# A nanobody against the DUF3783 domain-containing protein

The target was the DUF3783 domain-containing protein from Eubacteriales: MKETILLFHIPDKEKLLKIEMALFPLHVRLKHVKEEEYHQPLGVLAGIKDAVPAEGTYTGSALPDTMVVFAFFDDNRLNQALAALKKSGAGPLPYKAVLTPTNQFWTAHECFTELKREHEAMTP

The starting nanobody, numbered sequentially along its chain, was: EVQLVESGGGLVQPGRSLTLSCAASGFTVSTATMGWYRQAPGKQRELVAAIVRERIDYADSVKGRFTISRDNAKNSIYLQMNSLRPEDTALYYCARVYTSVEVRDRIVWGQGTQVTVSS

Predicted complex (target, then binder):
């Protein structure tokens, strides 16, 4: 599977450009997930073969903050991508996930909720 | 420390049922992403079922036959396996799964419990 990074809710064009420029040398697939797709399973968005798309268009709320999902990375490549983002000048990106066998079925909002919960549990 | 202890595996005949249990300590299962995985001989470990809050997902191969459940009072999850087939033979693992890149040990595994389906 081709290394893929899903980008959610980056309304600041300068921040988006910095992220894109930082990730460009890694030669990974970047997917800018539109709000109309927020009901789709993360696995569908990442391009898992045989993933079943959800029907319709998302009409709910935007995510509360930027989210980044890394799919099909090994640890070394993940660390390279994270380092590139840190050097990008785009500012902090606290909500970053790895696509897993469990979360491939989740929507963007479900993933964000779990990331926020995990983040709060790690910061007493 | 986080610990997961599976039990309930065994040798059963095809068509029979078995219930696996996973007792958790060091965290609360009601707010965690929990799953059952299995590994058949010579194959990769695969997801069987997952539960987080009110969401439950199953692998296609077990849908309709297996049921994951959670008992918050016992801090445990269960896997009810009905209509067992020889291809369900595997070592079954309970797992606590994290999503964030920030977590060092994103999957915490139990030691596994063997299920063997054979006549």
């Amino acid at each position: 599977m081709k290394e893929t990074i899903l980008l959610f809710h980056i309304p600041d064009k300068e921040k988006l450009l910095k992220i894109e420029m930082a990730l460009f040398p890694l030669h990974v697939r970047l997917k800018h997930v539109k709000e109309e797709e927020y009901h789709q399973p993360l696995g569908v968005l990442a391009g898992i073969k045989d993933a079943v798309p959800a029907e319709g268009t998302y009409t709910g709320s935007a995510l509360p903050d930027t989210m980044v999902v890394f799919a099909f990375f090994d640890d070394n490549r993940l660390n390279q991508a994270l380092a590139a983002l840190k050097k990008s000048g785009a500012g902090p990106l606290p909500y970053k996930a790895v696509l897993t066998p469990t979360n491939q079925f989740w929507t963007a909002h479900e993933c964000f909720t779990e990331l926020k919960r995990e983040h709060e549990a790690m910061t007493p | 420390e986080v610990q997961l202890v599976e039990s309930g595996g065994g040798l059963v005949q095809p068509g029979r049922s078995l219930t696996l249990s996973c007792a958790a300590s060091g965290f609360t299962v009601s707010t965690a992403t929990m799953g059952w995985y299995r590994q058949a001989p010579g194959k990769q470990r695969e997801l069987v079922a997952a539960i987080v809050r009110e969401r439950i997902d199953y692998a296609d191969s077990v849908k309709g036959r297996f049921t994951i459940s959670r008992d918050n009072a016992k801090n445990s999850i269960y896997l009810q396996m009905n209509s067992l087939r020889p291809e369900d033979t595997a070592l079954y693992y309970c797992a606590r799964v994290y999503t964030s890149v920030e977590v060092r040990d994103r999957i915490v595994w139990g030691q596994g419990t063997q299920v063997t389906v054979s006549s």

All structures and outcomes here were computed predictions, and none was confirmed by experiment.

## The CDR3 loop

Once S100D+E102M was made, the binder was predicted to grip the target about as tightly as the parent sequence, our best design so far. The new aspartate kept a backbone hydrogen bond to target E118 and reached L115 and M122, while the methionine gave up a salt bridge to target K96. Gain and loss may have cancelled, and neither replacement was kept.

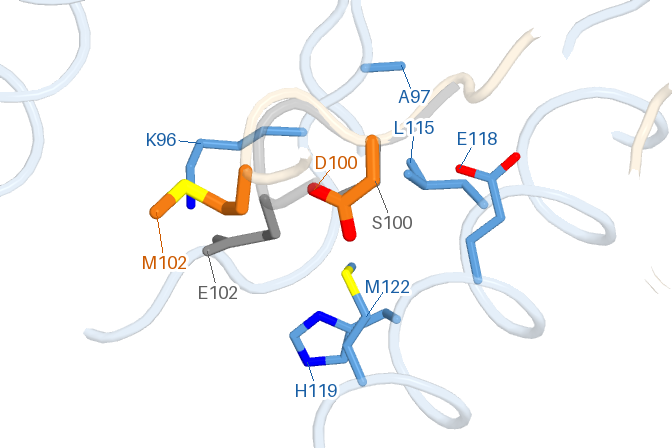
S100D+E102M near target K96, L115, E118 and M122, with old side chains gray, new ones orange and target residues blue. Dashes in these pictures mark polar contacts in a single prediction; the text goes by what most predictions agree on, which may be fewer bonds.

The binder with V103E+R106D roughly matched the parent sequence in predicted affinity and was set aside. Position 103 still lay against target M122. Position 106 lost its salt bridge to target D75, but binder R104 picked up that partner, which may have covered the loss.

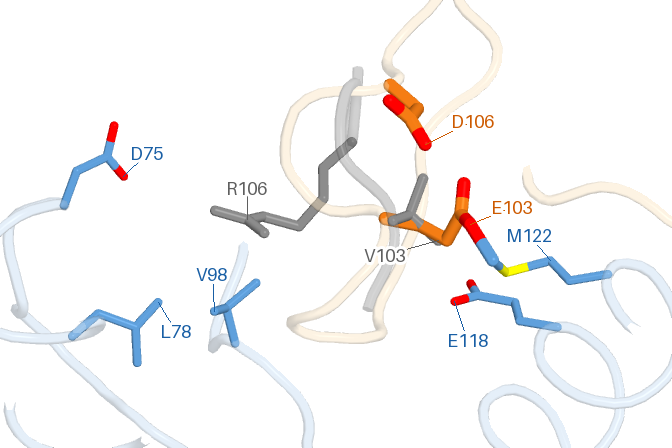
V103E+R106D with target D75, V98 and M122.

What T99N+S100R did, basically, was boost predicted binding. Asparagine preserved the backbone pairing with target V98 and traded threonine's contacts with A97 and L115 for hydrogen bonds to N103 and E118. Arginine, much longer than serine, stretched along target L115, E118 and H119 and hydrogen-bonded to the histidine. Either could have helped, and both entered the parent sequence.

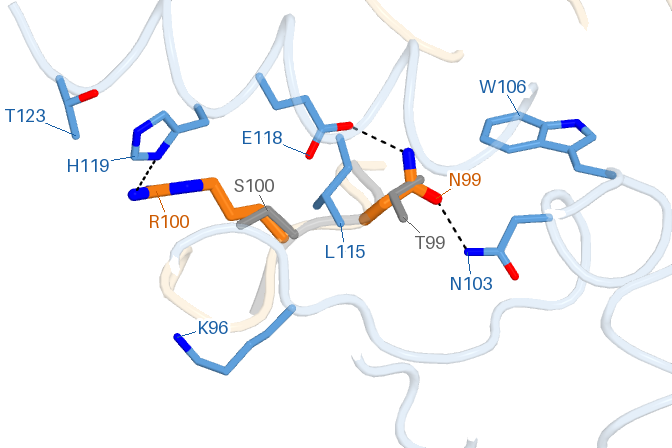
T99N+S100R among target N103, L115, E118 and H119.

With N99F+V101I+R106I, the modelled grip was far looser than that of the parent sequence. No reliable pose emerged, so we had only the old contacts to go on. Binder N99 had supplied hydrogen bonds, V101 had nestled among target F70, L82, K96 and A97, and R106 had paired with target D75. Extra bulk or lost polar partners might have been responsible.

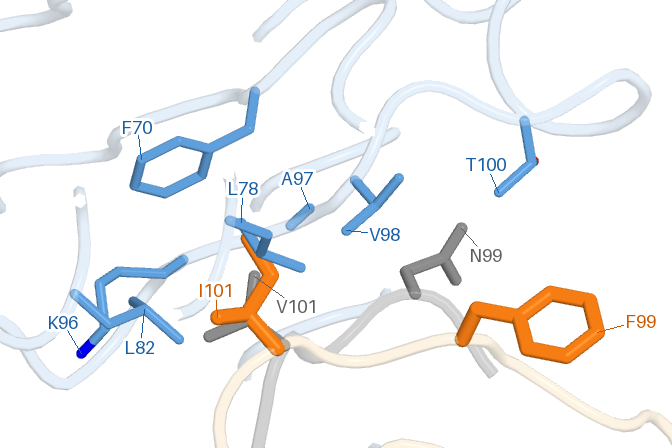
N99F+V101I beside target F70, L82, K96 and V98.

## Around target F105 and W106

The variant with T33I+D57N+R106K was predicted to outbind the parent sequence. Isoleucine let go of target T102 but offered a greasier surface to W106. Binder D57 had only grazed that tryptophan, whereas asparagine hydrogen-bonded to it and rested against target F105. Lysine held neither of arginine's contacts with target D75 and V98. A better fit around the aromatic pair was plausible, though no replacement was tested alone, and all three were carried forward.

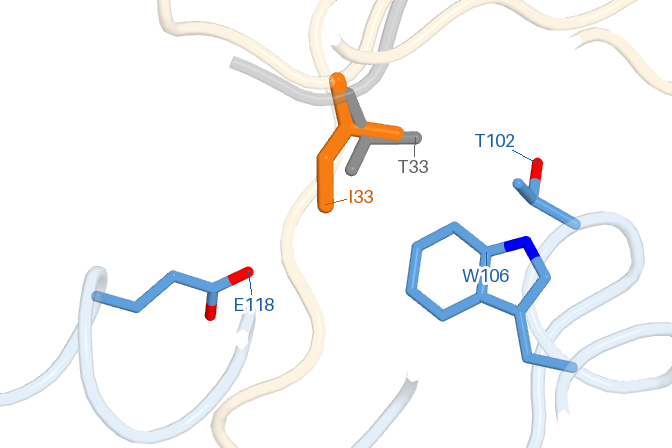
T33I with target T102, W106 and E118.

## Along the target helix bearing E118

R100I reduced predicted binding. Isoleucine still touched target L115, E118, H119 and M122, but it could not make arginine's hydrogen bond to H119. Covering this surface was apparently only part of the job.

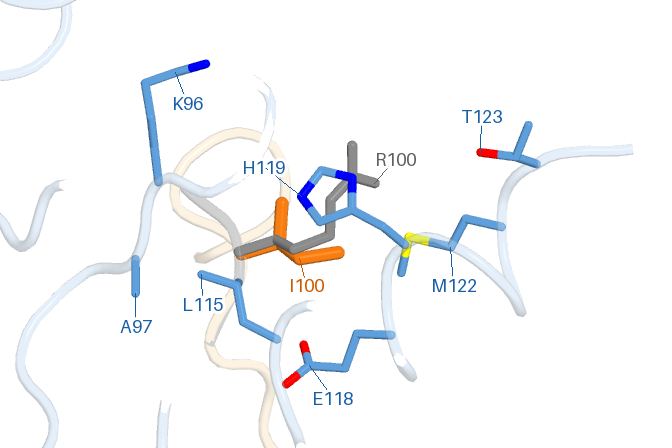
R100I against target L115, E118, H119 and M122.

Once R100E was made, the binder was expected to hold on more loosely than the parent sequence. Glutamate kept target L115 and M122 but lost H119, and binder E102 lost its salt bridge to target K96. This again suggested a role for the H119 bond, and arginine stayed.

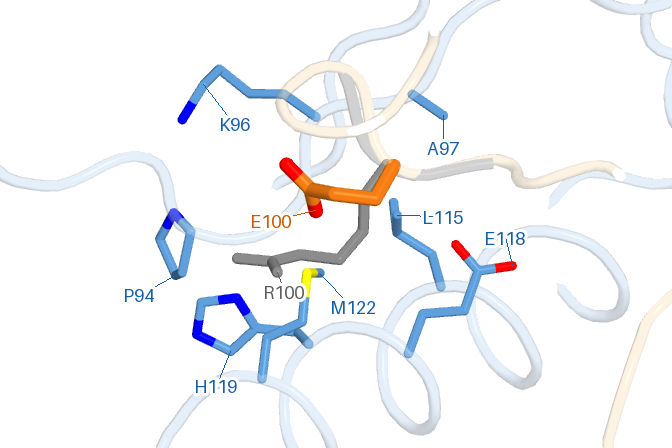
R100E near target K96, L115, H119 and M122.

The binder with N99T+R104G underperformed the parent sequence in the prediction. Threonine returned to target A97 and L115 and still bonded to E118, but no longer to N103. Glycine erased arginine's contacts with target D75, L78 and N79, and binder N57 lost its hydrogen bond to target W106. This variant alone could not tell us which replacement mattered.

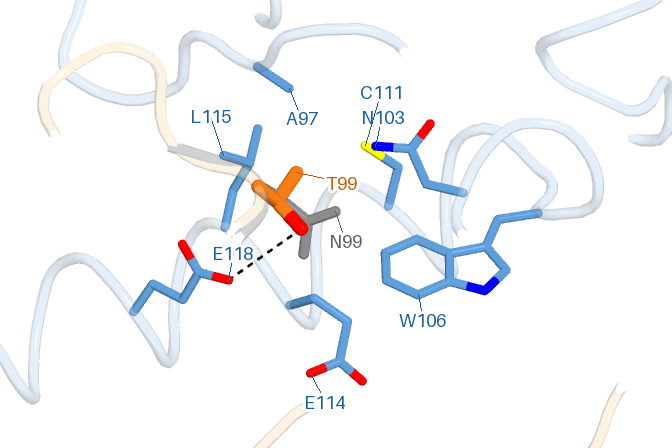
N99T among target A97, N103, L115 and E118.

What A50V+N99H+R100K did was cut predicted binding sharply. Valine touched target T102 as alanine had. Histidine shifted its side-chain hydrogen bonding from target N103 and E118 to T100, and binder N57 again lost its bond to target W106. Lysine retained arginine's contacts, including the H119 bond, and added one to the backbone of target P94. The histidine looked suspect, but only by inference.

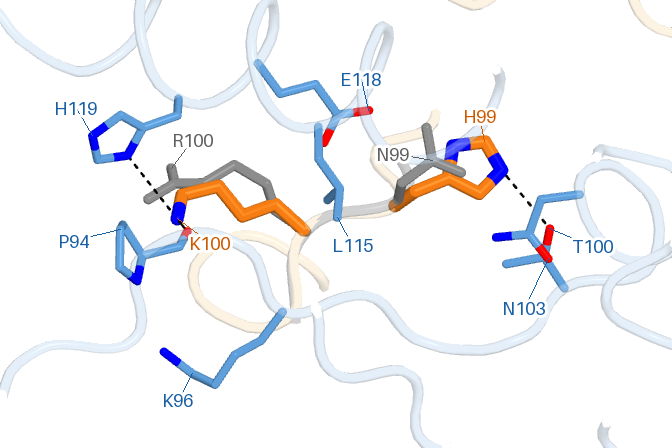
N99H+R100K with target P94, T100, N103, E118 and H119.

## The aromatic patch and the D75 side of the target

With I33N+N57S+R104L in place, the computed grip was far looser than that of the parent sequence. Asparagine at 33 only brushed target W106, serine held neither F105 nor W106, and leucine abandoned D75, L78 and N79. The binder had thus retreated from two patches at once.

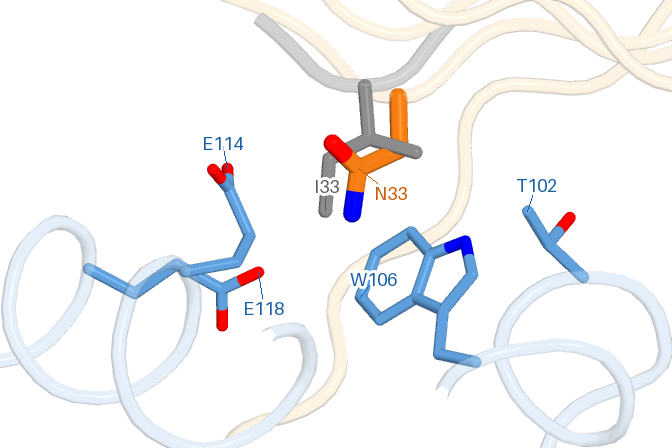
I33N near target W106, E114 and E118.

The variant with R53N+V101I+R104G fell far short of the parent sequence in predicted binding, and it could not be placed on the target with confidence. It removed the arginines that had paired with target E114 and D75 and enlarged the valine beside F70 and L82. Both variants containing V101I had lacked a dependable pose, hinting at a tight pocket without proving it.

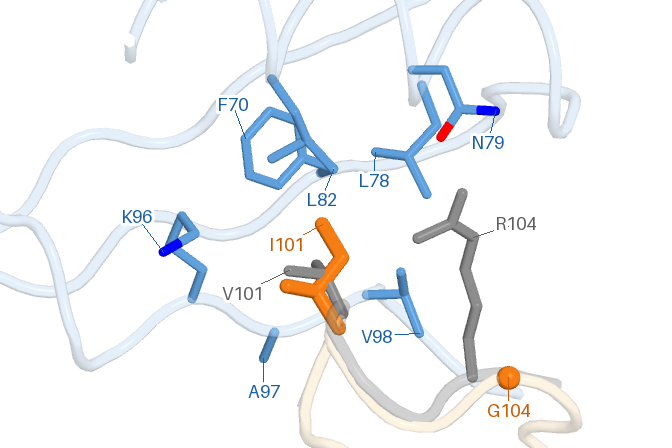
V101I+R104G beside target F70, L78, N79 and L82.

R104G alone left predicted binding about where it was, and was not kept. Its contacts with target D75, L78 and N79 vanished, while other binder residues gained contacts with target T100, P101 and T102. So this arginine seemed dispensable. That pointed to N99T as the costly half of N99T+R104G, and to R53N, V101I or both in the variant just before.

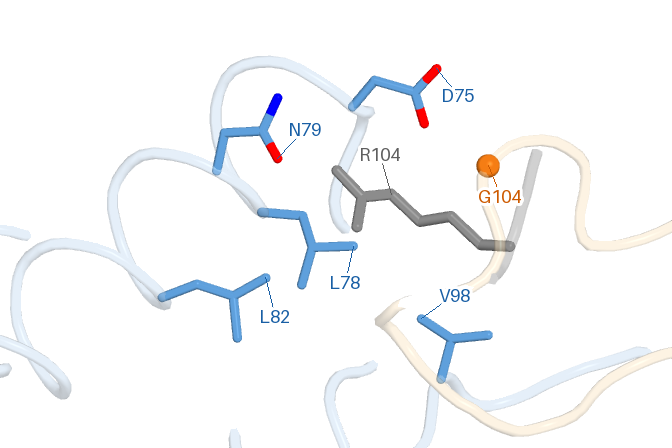
R104G with target D75, L78 and N79.

## From target K96 to W106

Once V97E was made, the binder was predicted to grip more tightly than the parent sequence. Valine had scarcely reached target T102, whereas glutamate hydrogen-bonded to it, taking over from binder Y37. Meanwhile Y37 settled against target P101 and binder K106 against target V98, although binder R104 lost its salt bridge. A longer side chain that accepts hydrogen bonds probably suited the polar threonine, and E97 joined the parent sequence.

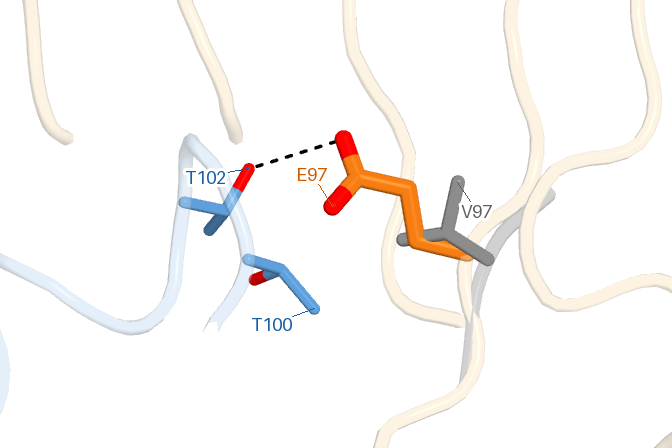
V97E next to target T100 and T102.

The binder with E102L trailed the parent sequence in computed affinity. Glutamate had formed a salt bridge with target K96, and leucine found no lasting partner. Binder R55 also lost its bridge to target E114. Charge pairing probably helped here; the earlier E102M had lost the K96 bridge without a net penalty, but S100D may have compensated.

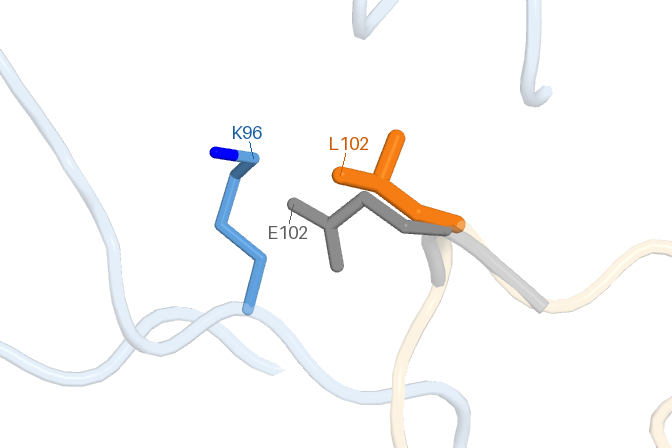
E102L beside target K96.

What I33Y+R55K did was weaken predicted binding greatly. Tyrosine left target W106 to touch T102 and hydrogen-bond to T100. Lysine stayed against target W106 and E110, but its salt bridge went to E110 instead of E114. Both variants that drew position 33 away from the tryptophan had fared badly, though each carried other replacements.

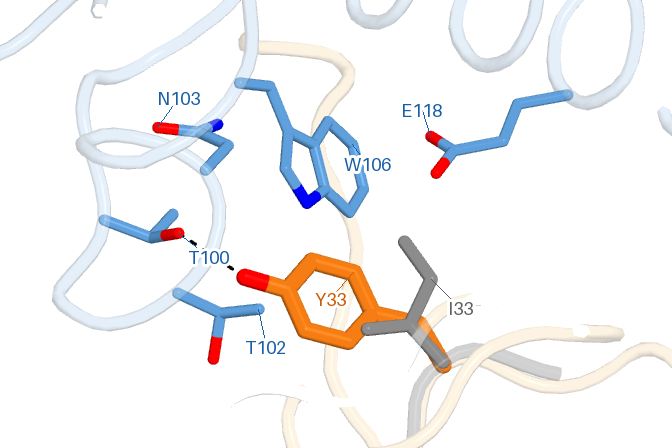
I33Y among target T100, T102 and W106.

With E97V+K106P, the modelled hold was far looser than that of the parent sequence. Valine touched target T100 and T102 but lost glutamate's hydrogen bond, and binder N57 slipped off target F105. Proline still met target V98, as lysine had. The contacts did not fully explain so large a drop; proline may have constrained the loop.

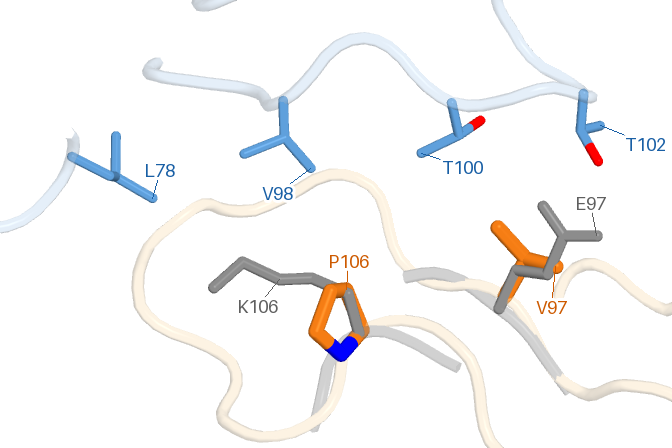
E97V+K106P with target V98, T100 and T102.

## The whole interface

The best design carried T33I+D57N+V97E+T99N+S100R+R106K. It had a confidently modelled interface and was predicted to bind far better than the starting nanobody.

Its sequence was: EVQLVESGGGLVQPGRSLTLSCAASGFTVSTAIMGWYRQAPGKQRELVAAIVRERINYADSVKGRFTISRDNAKNSIYLQMNSLRPEDTALYYCAREYNRVEVRDKIVWGQGTQVTVSS

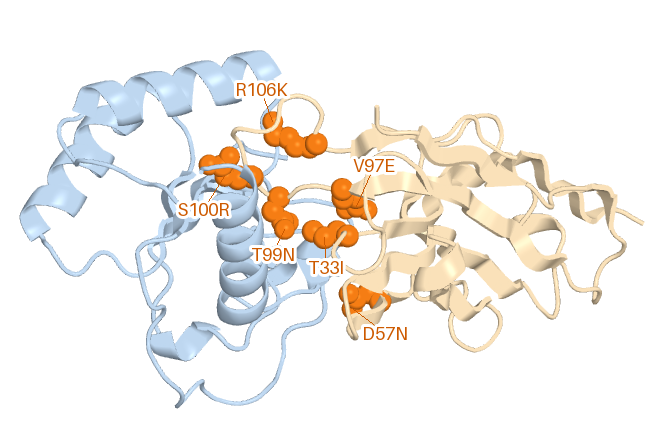
The final complex, with the target pale blue, the binder pale orange and side chains that differ from the start as orange spheres.

So what did this target want? In the binder's CDR3, the predictions favored backbone pairing with target K96 and V98, supported by polar side chains: glutamate at 97 for T102, asparagine at 99 for N103 and E118, arginine at 100 for H119 and its helix, and glutamate at 102 for K96. A compact valine at 101 sat against target F70 and L82. Around target F105 and W106, they favored isoleucine at 33 and asparagine at 57, with binder R53 and R55 paired to target E114, although that evidence came from combined replacements.

The predictions cared little about the salt bridge to target D75. They disfavored isoleucine or glutamate at binder position 100 and leucine at 102. Less directly, they argued against giving up binder N99, enlarging V101, pulling position 33 off the target's tryptophan or putting proline at binder position 106.